Side-chain replacements in a minibinder against a DUF4352 protein

The target was a DUF4352 domain-containing protein from Mesorhizobium ephedrae, possibly a single domain of it: MAASQPAPLKIVGAGEEVDTGRWRVAATGAGFKPADAKAAGYLDRQNLLFVRLRFTNLSAASSNAYVSVASLDLPADGLEAPTYLLARDGAMVFDLHPDMPEDVVAAWKWPEGRAVPQTLRVTFAGQLYKRRDNLYGAPGWFPADPAAAVDLPVKTVAAQ

The starting minibinder had 63 residues: MNKYEKLAAEVAEAAKPLSKEEKKEVAVALQKIVVELVQNGDSSDAKFAYKVISEAAYLVYKQ

A model of the two together, with the target as the first chain:
Amino acid sequence: MAASQPAPLKIVGAGEEVDTGRWRVAATGAGFKPADAKAAGYLDRQNLLFVRLRFTNLSAASSNAYVSVASLDLPADGLEAPTYLLARDGAMVFDLHPDMPEDVVAAWKWPEGRAVPQTLRVTFAGQLYKRRDNLYGAPGWFPADPAAAVDLPVKTVAAQ
Amino acid sequence: MNKYEKLAAEVAEAAKPLSKEEKKEVAVALQKIVVELVQNGDSSDAKFAYKVISEAAYLVYKQ
């Protein structure tokens, strides 16, 4: 028996760049850091599910709105918002500047006892610039349809 | 100094006696709130709150 199907979400490969309107993004890998493996300070003693991402700010203004682009396609029960760190040194990421690609890690504190997925789908949200969308003529960036998704194997970081 | 910068500086002043590790923990917690506000807030109050909290996180982190 065949059920009616919506149009397929575009699936891209690991490291393939996607233009979301406001951000160019690629997900280059996913992993799991057990609590006894090293991370960055406060995060060292946590189980983390993480995604390595590359963002390029396509807009003209520095912004932290990249935090709304990547989401995990899995049940959100018990998950807090992720922390964003620079991939090169673990420093916390704030604004990203126009036309400057940055490699970051998005890290979710992973609930105790929850099974770690073997494969992770990450969805990239689309954003659309609207010049005159309302009565006040206030231009800005608005949510759009998802731009793409990527399926990533989840690799566990070795304990230290 | 605009209104959100003043409020953020008050938060950072309150954080000054914390250790460096405690300051990083606070900055991480504040950034998690920013993520929630950016994802869920379109009101002028939410945008103001996220600006204050984002600036506070930055000021605390860099101490």

The site combined the target's exposed Tyr42, Met92 and Phe94 with a short helix carrying Val67, flanked by Asn64, Glu80, Ala81 and Tyr84. The binder met it mainly through its second helix, with support from the third. All structures and effects on binding were computed, not measured. Replacements always refer to the binder.

1. The predicted effect of Gln31Phe with Val38Lys, both in the second helix, was beneficial. Gln31 had hydrogen-bonded to the target's backbone at Tyr84 and Val93; Phe31 instead packed against Asn64, Val67, Met92 and Phe94. Lys38 kept valine's contact with target Val67 and added Asn64 and Ala65. A ring plausibly suited this largely nonpolar patch, though neither replacement was tried alone. Both entered the running best.

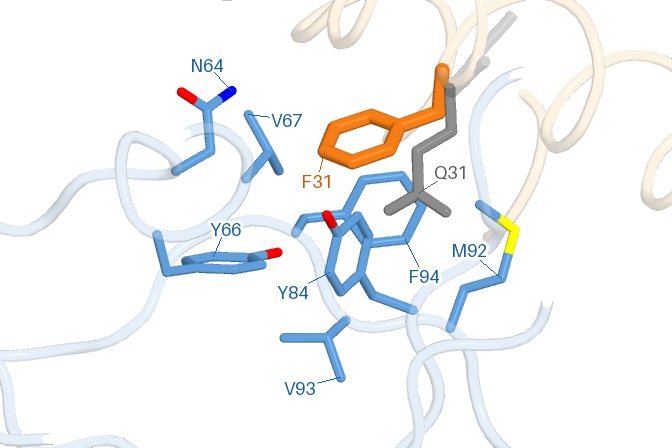
Gln31Phe, with the old side chain gray, the new one orange, and target residues including Val67, Met92 and Phe94 blue. These views use one predicted model apiece and draw its polar contacts as dashes; the text goes by what most predictions agree on, which may be fewer bonds.

2. Lys24Glu, Val35Met and Ser54His yielded a binder predicted to grip less firmly than the running best. Glu24 largely gave up lysine's packing on target Tyr42, and His54 remained marginal. Met35 reached beyond target Val67 and Ala81 to Tyr84, but the binder's Glu21, Glu36 and Gln39 lost contacts, perhaps through a shift in seating.

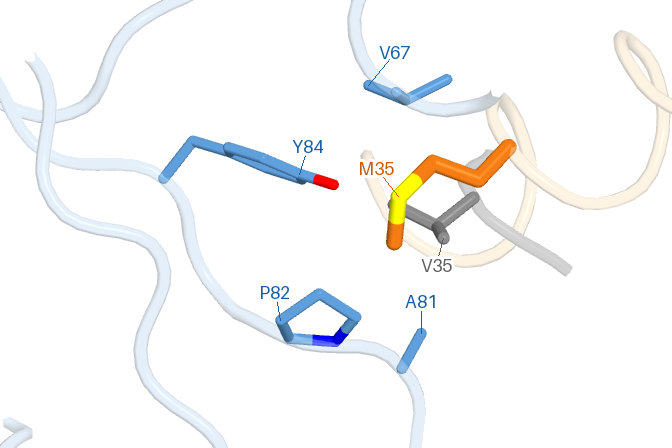
Val35Met beside target Val67, Ala81 and Tyr84.

3. For Ala27Leu with Gln39Trp, the predicted outcome was a large loss of affinity. Ala27 had grazed target Met92, and Gln39, in the loop after the second helix, had hydrogen-bonded to the backbone of target Val67. The variant could not be placed reliably; added bulk at either position may have been responsible.

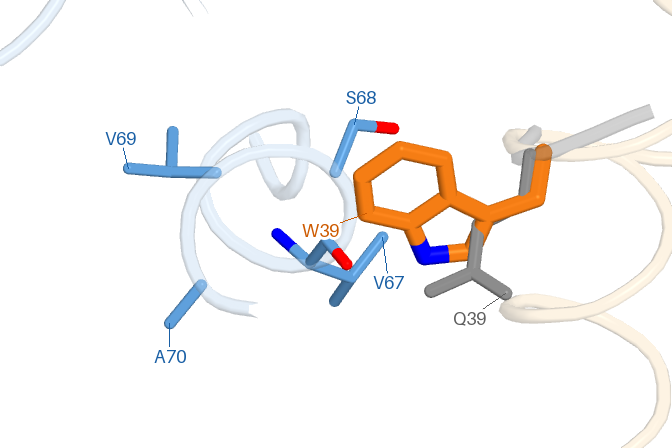
Gln39Trp laid onto the earlier pose, near target Val67 and Ser68.

4. The binder bearing Ser19Thr and Val35Thr was predicted to fall far short of the running best, and its placement was uncertain. Ser19, in a loop, had made no lasting contact, so suspicion fell on Thr35, which put a hydroxyl where a methyl had suited the target's nonpolar Val67 and Ala81.

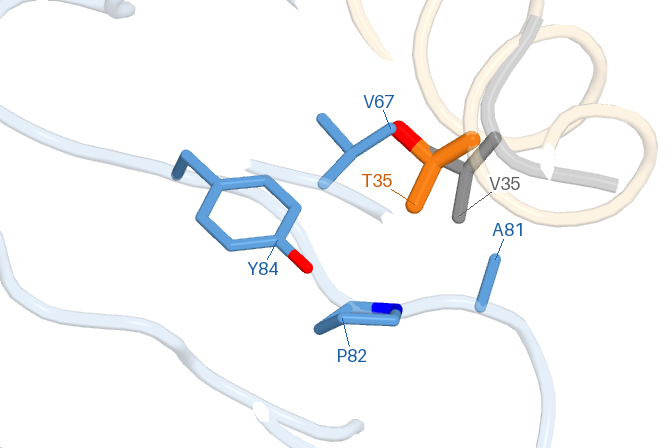
Val35Thr laid onto the earlier pose, near target Val67 and Ala81.

5. Introducing Val35Gly and Lys38Thr severely impaired predicted binding, leaving no dependable arrangement. Glycine removed the side chain packed on target Val67 and Ala81, while threonine lacked lysine's reach across Asn64, Ala65 and Val67. Both also tend to weaken helices.

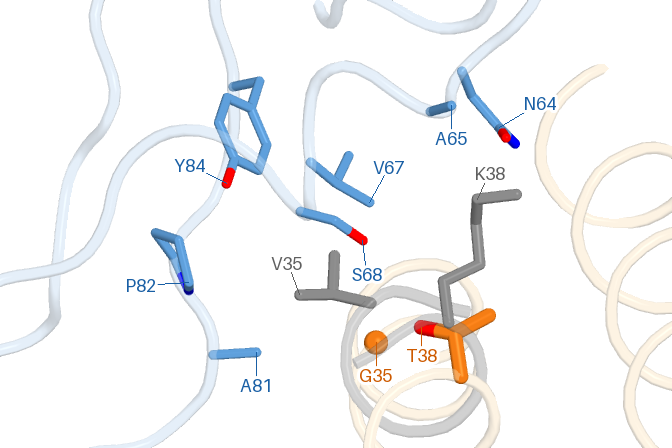
Val35Gly and Lys38Thr laid onto the earlier pose, near target Asn64, Val67 and Ala81.

6. The Phe31Ile, Glu36Gln variant had much lower predicted affinity and no trustworthy position on the target. Glu36 had rested on target Ala81, which the similarly sized glutamine could presumably match. The likelier cost was exchanging the flat ring against target Met92 and Phe94 for a smaller, branched group.

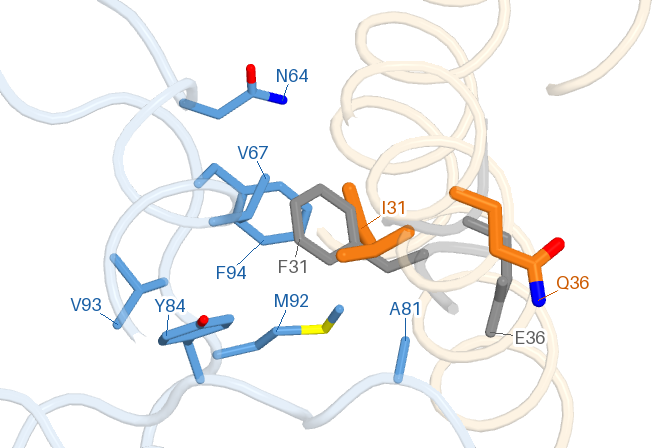
Phe31Ile and Glu36Gln near target Ala81, Met92 and Phe94.

7. The modelled effect of Phe31Tyr with Lys32Arg was strongly detrimental, and docking became uncertain. Both were conservative, but tyrosine brought a hydroxyl to a mostly nonpolar patch, and arginine altered the group that had formed a salt bridge with target Glu80. Either might have disturbed a close fit.

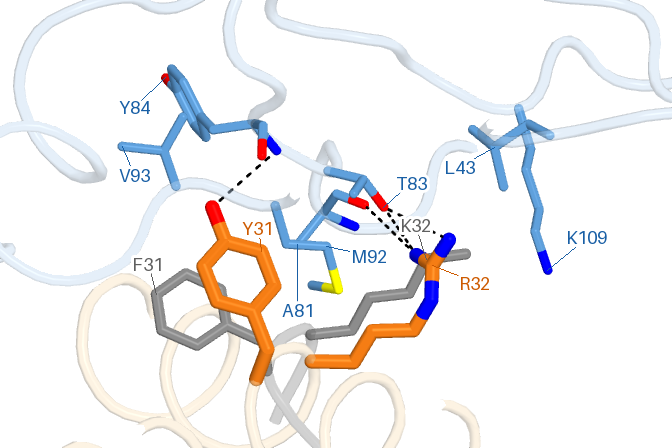
Phe31Tyr and Lys32Arg near target Ala81, Tyr84 and Met92.

8. Glu21Arg, Glu36Phe and Tyr58Phe yielded a binder expected to grip about as firmly as the running best, which was retained. Position 21 traded packing on target Tyr42 for a hydrogen bond to the Gly41 backbone, and Phe36 lost touch with Ala81. Phe58, in the third helix, still packed on target Phe94, suggesting that the hydroxyl was dispensable.

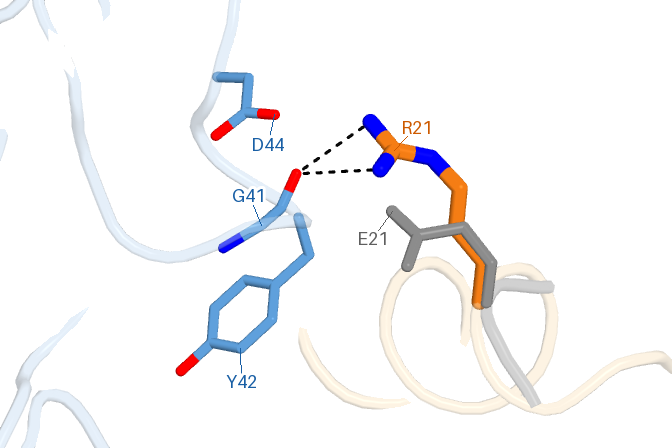
Glu21Arg beside target Gly41, Tyr42 and Asp44.

9. For Val26Thr with Gln39Arg, the prediction was a gain of affinity. Position 26 made no steady contact before or after. Arg39 kept the hydrogen bond to the target's Val67 backbone and added bonds to the Ala70 backbone and Tyr84. Its long, donor-rich side chain was the likelier contributor, and both replacements were carried forward.

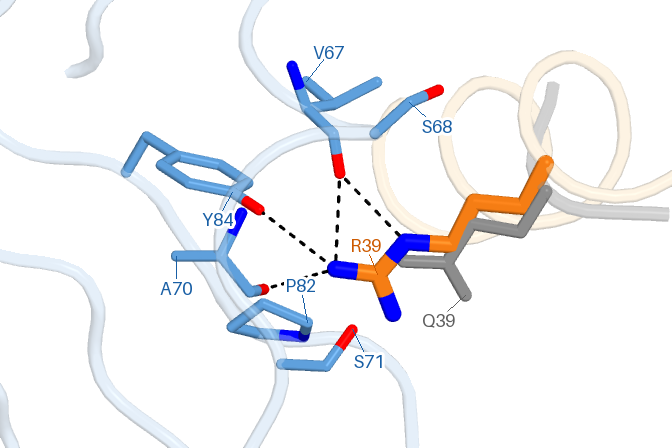
Gln39Arg beside target Val67, Ala70 and Tyr84.

10. The binder bearing Phe31Glu and Lys38Met underperformed the running best by a wide predicted margin. Glu31 still touched target Met92 and Phe94 but lost Asn64 and Val67, and set a charge against nonpolar surface. Met38 preserved the packing but lost the hydrogen bond that Lys38 by then made to target Asn64.

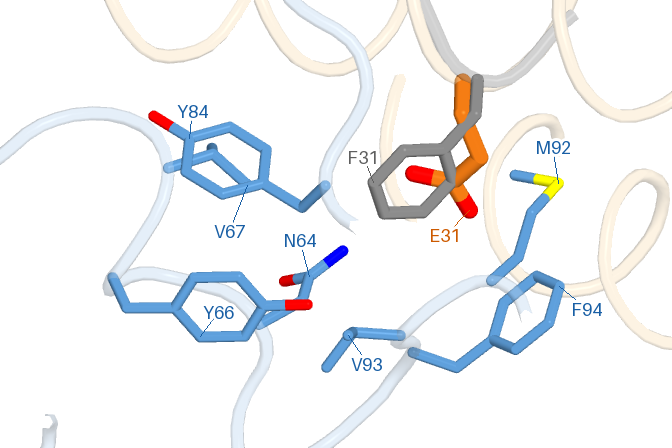
Phe31Glu among target Asn64, Val67, Met92 and Phe94.

11. Together, Glu36Tyr, Arg39Met and Ala57Asn greatly impaired modelled binding, and no reliable complex emerged. Methionine could not reproduce arginine's hydrogen bonds. Glu36 and Ala57 had only brushed target Ala81 and Phe94, respectively, but their larger successors may have crowded the interface.

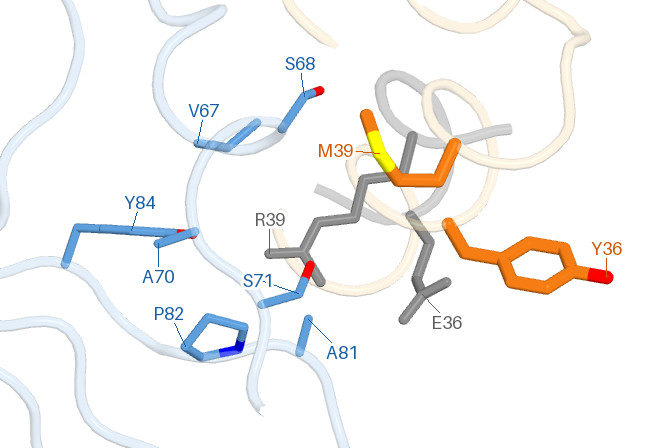
Arg39Met and Glu36Tyr laid onto the earlier pose, near target Val67, Ala81 and Tyr84.

12. The Phe31Ser, Lys32Trp variant showed far lower computed affinity and could not be positioned with confidence. Serine was probably too small to cover the patch from target Val67 to Phe94, and tryptophan offered no charge to pair with Glu80.

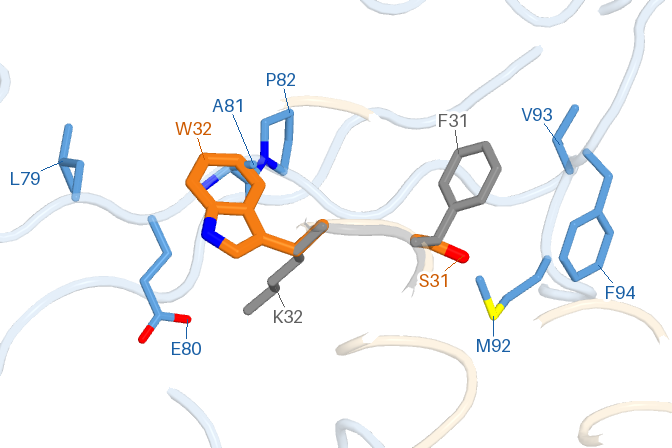
Phe31Ser and Lys32Trp laid onto the earlier pose, near target Glu80, Met92 and Phe94.

13. The expected effect of Glu21Asn, Phe31Leu and Val35Asp was sharply detrimental, with the binding geometry unresolved. Glu21 had been peripheral, skimming target Gly41 and Tyr42. More plausibly, leucine failed to substitute for the ring, or aspartate's charge was unwelcome against target Val67 and Ala81.

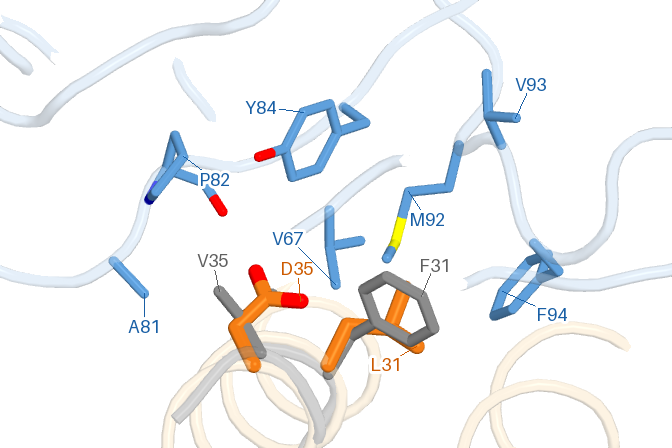
Phe31Leu and Val35Asp laid onto the earlier pose, near target Val67, Ala81 and Met92.

14. Val34Ile, Glu36Arg and Lys38Leu yielded a binder predicted to grip far less firmly. Ile34 stayed marginal, and Arg36 made no lasting contact. Leu38 kept only target Ala65, losing Asn64 and Val67, while the binder's Arg39 lost its bonds to Val67 and Tyr84. A new hydrogen bond from binder Tyr50 to target Asn64 apparently did not compensate.

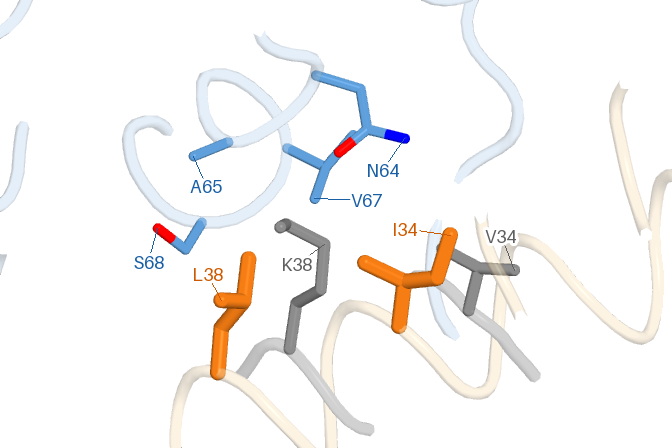
Lys38Leu and Val34Ile beside target Asn64, Ala65 and Val67.

15. For Lys24Leu, Lys51Leu and Ala57Ser, the predicted outcome was higher affinity. Leu24 packed on target Tyr42 as lysine had, but without a charge. In the third helix, position 51 still had no steady contact, and Ser57 grazed target Met92 as well as Phe94. Binder Asp42 gained a salt bridge with target Arg22, yet Arg39 lost its hydrogen bonds, so the contacts did not clearly explain the gain. All three joined the running best.

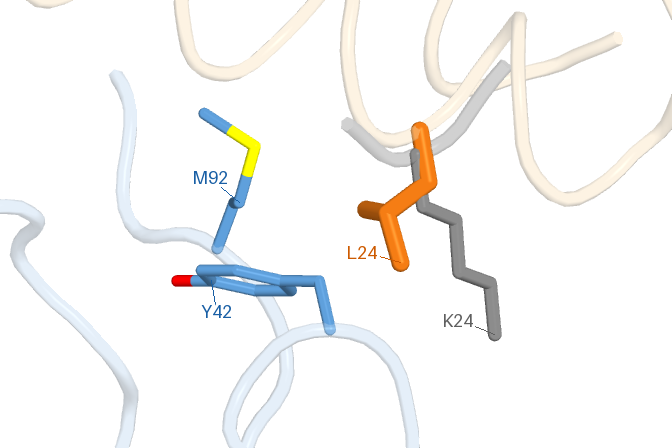
Lys24Leu beside target Tyr42 and Met92.

16. The binder bearing Lys38Leu and Arg39Ser was predicted to do much worse than the running best, with no settled placement. Arg39 had by then only skimmed target Ser68, which pointed toward the loss of Lys38's hydrogen bond to Asn64, although two positive charges went at once.

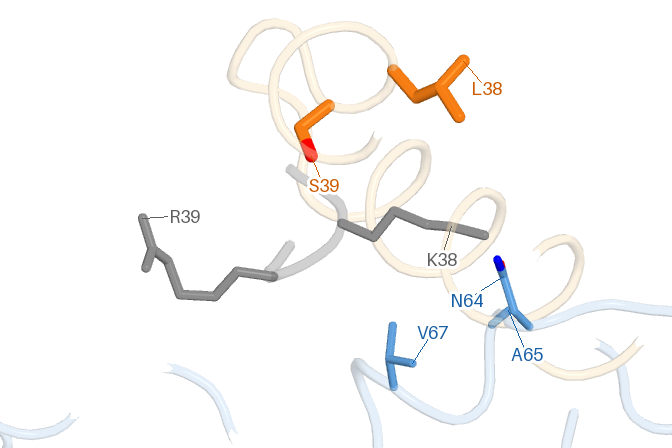
Lys38Leu and Arg39Ser laid onto the earlier pose, near target Asn64, Ala65 and Val67.

17. Introducing Lys32Ala and Glu36Asp impaired predicted binding. The salt bridge with target Glu80 disappeared, both shorter side chains scarcely reached Ala81, and binder Val28 lost contact with target Thr83. The missing charge pair was a plausible cause, though it was not isolated.

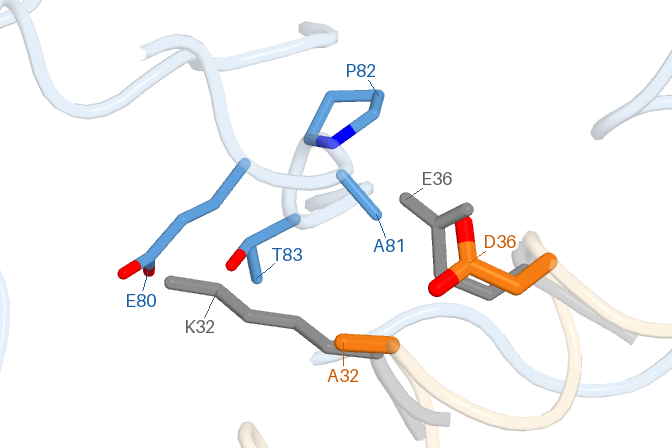
Lys32Ala and Glu36Asp beside target Glu80 and Ala81.

The best design was candidate 15, which had a confidently modelled interface and was predicted to bind far better than the start. It carried Lys24Leu, Val26Thr, Gln31Phe, Val38Lys, Gln39Arg, Lys51Leu and Ala57Ser: MNKYEKLAAEVAEAAKPLSKEEKLETAVALFKIVVELKRNGDSSDAKFAYLVISEASYLVYKQ

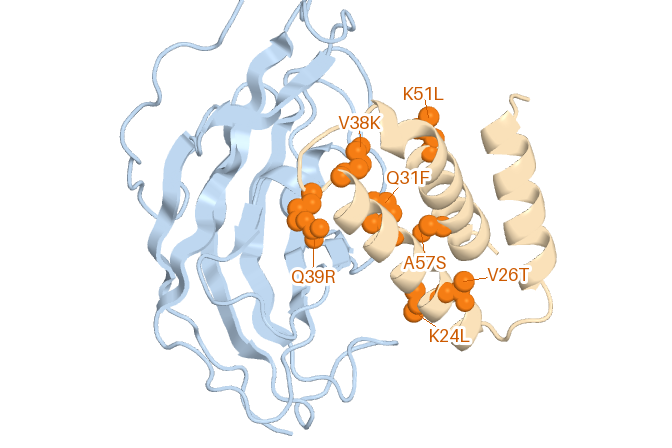
The final complex, with the target pale blue, the binder pale orange, and side chains that differ from the start as orange spheres.

The predictions favored a close-fitting nonpolar center on the binder's second helix: Phe31 against target Val67, Met92 and Phe94, and Val35 against Val67 and Ala81. Around it, they favored lysines at 32, for target Glu80, and at 38, for target Asn64. Binder Leu24 and Val28 covered target Tyr42, aromatics at 58 and 61 covered Phe94, and Asp42 paired with target Arg22. Arginine was the favored residue at 39, although its hydrogen bonds did not persist, while 21 and 36 tolerated some change.

Because replacements always came in groups, individual blame remained an inference. Still, every candidate that replaced Phe31, Lys32, Val35 or Lys38 was predicted to bind worse. The predictions argued against smaller, polar or charged groups at 31 and 35, against losing the positive charge at 32 or 38, and against assuming that a similar side chain would fit.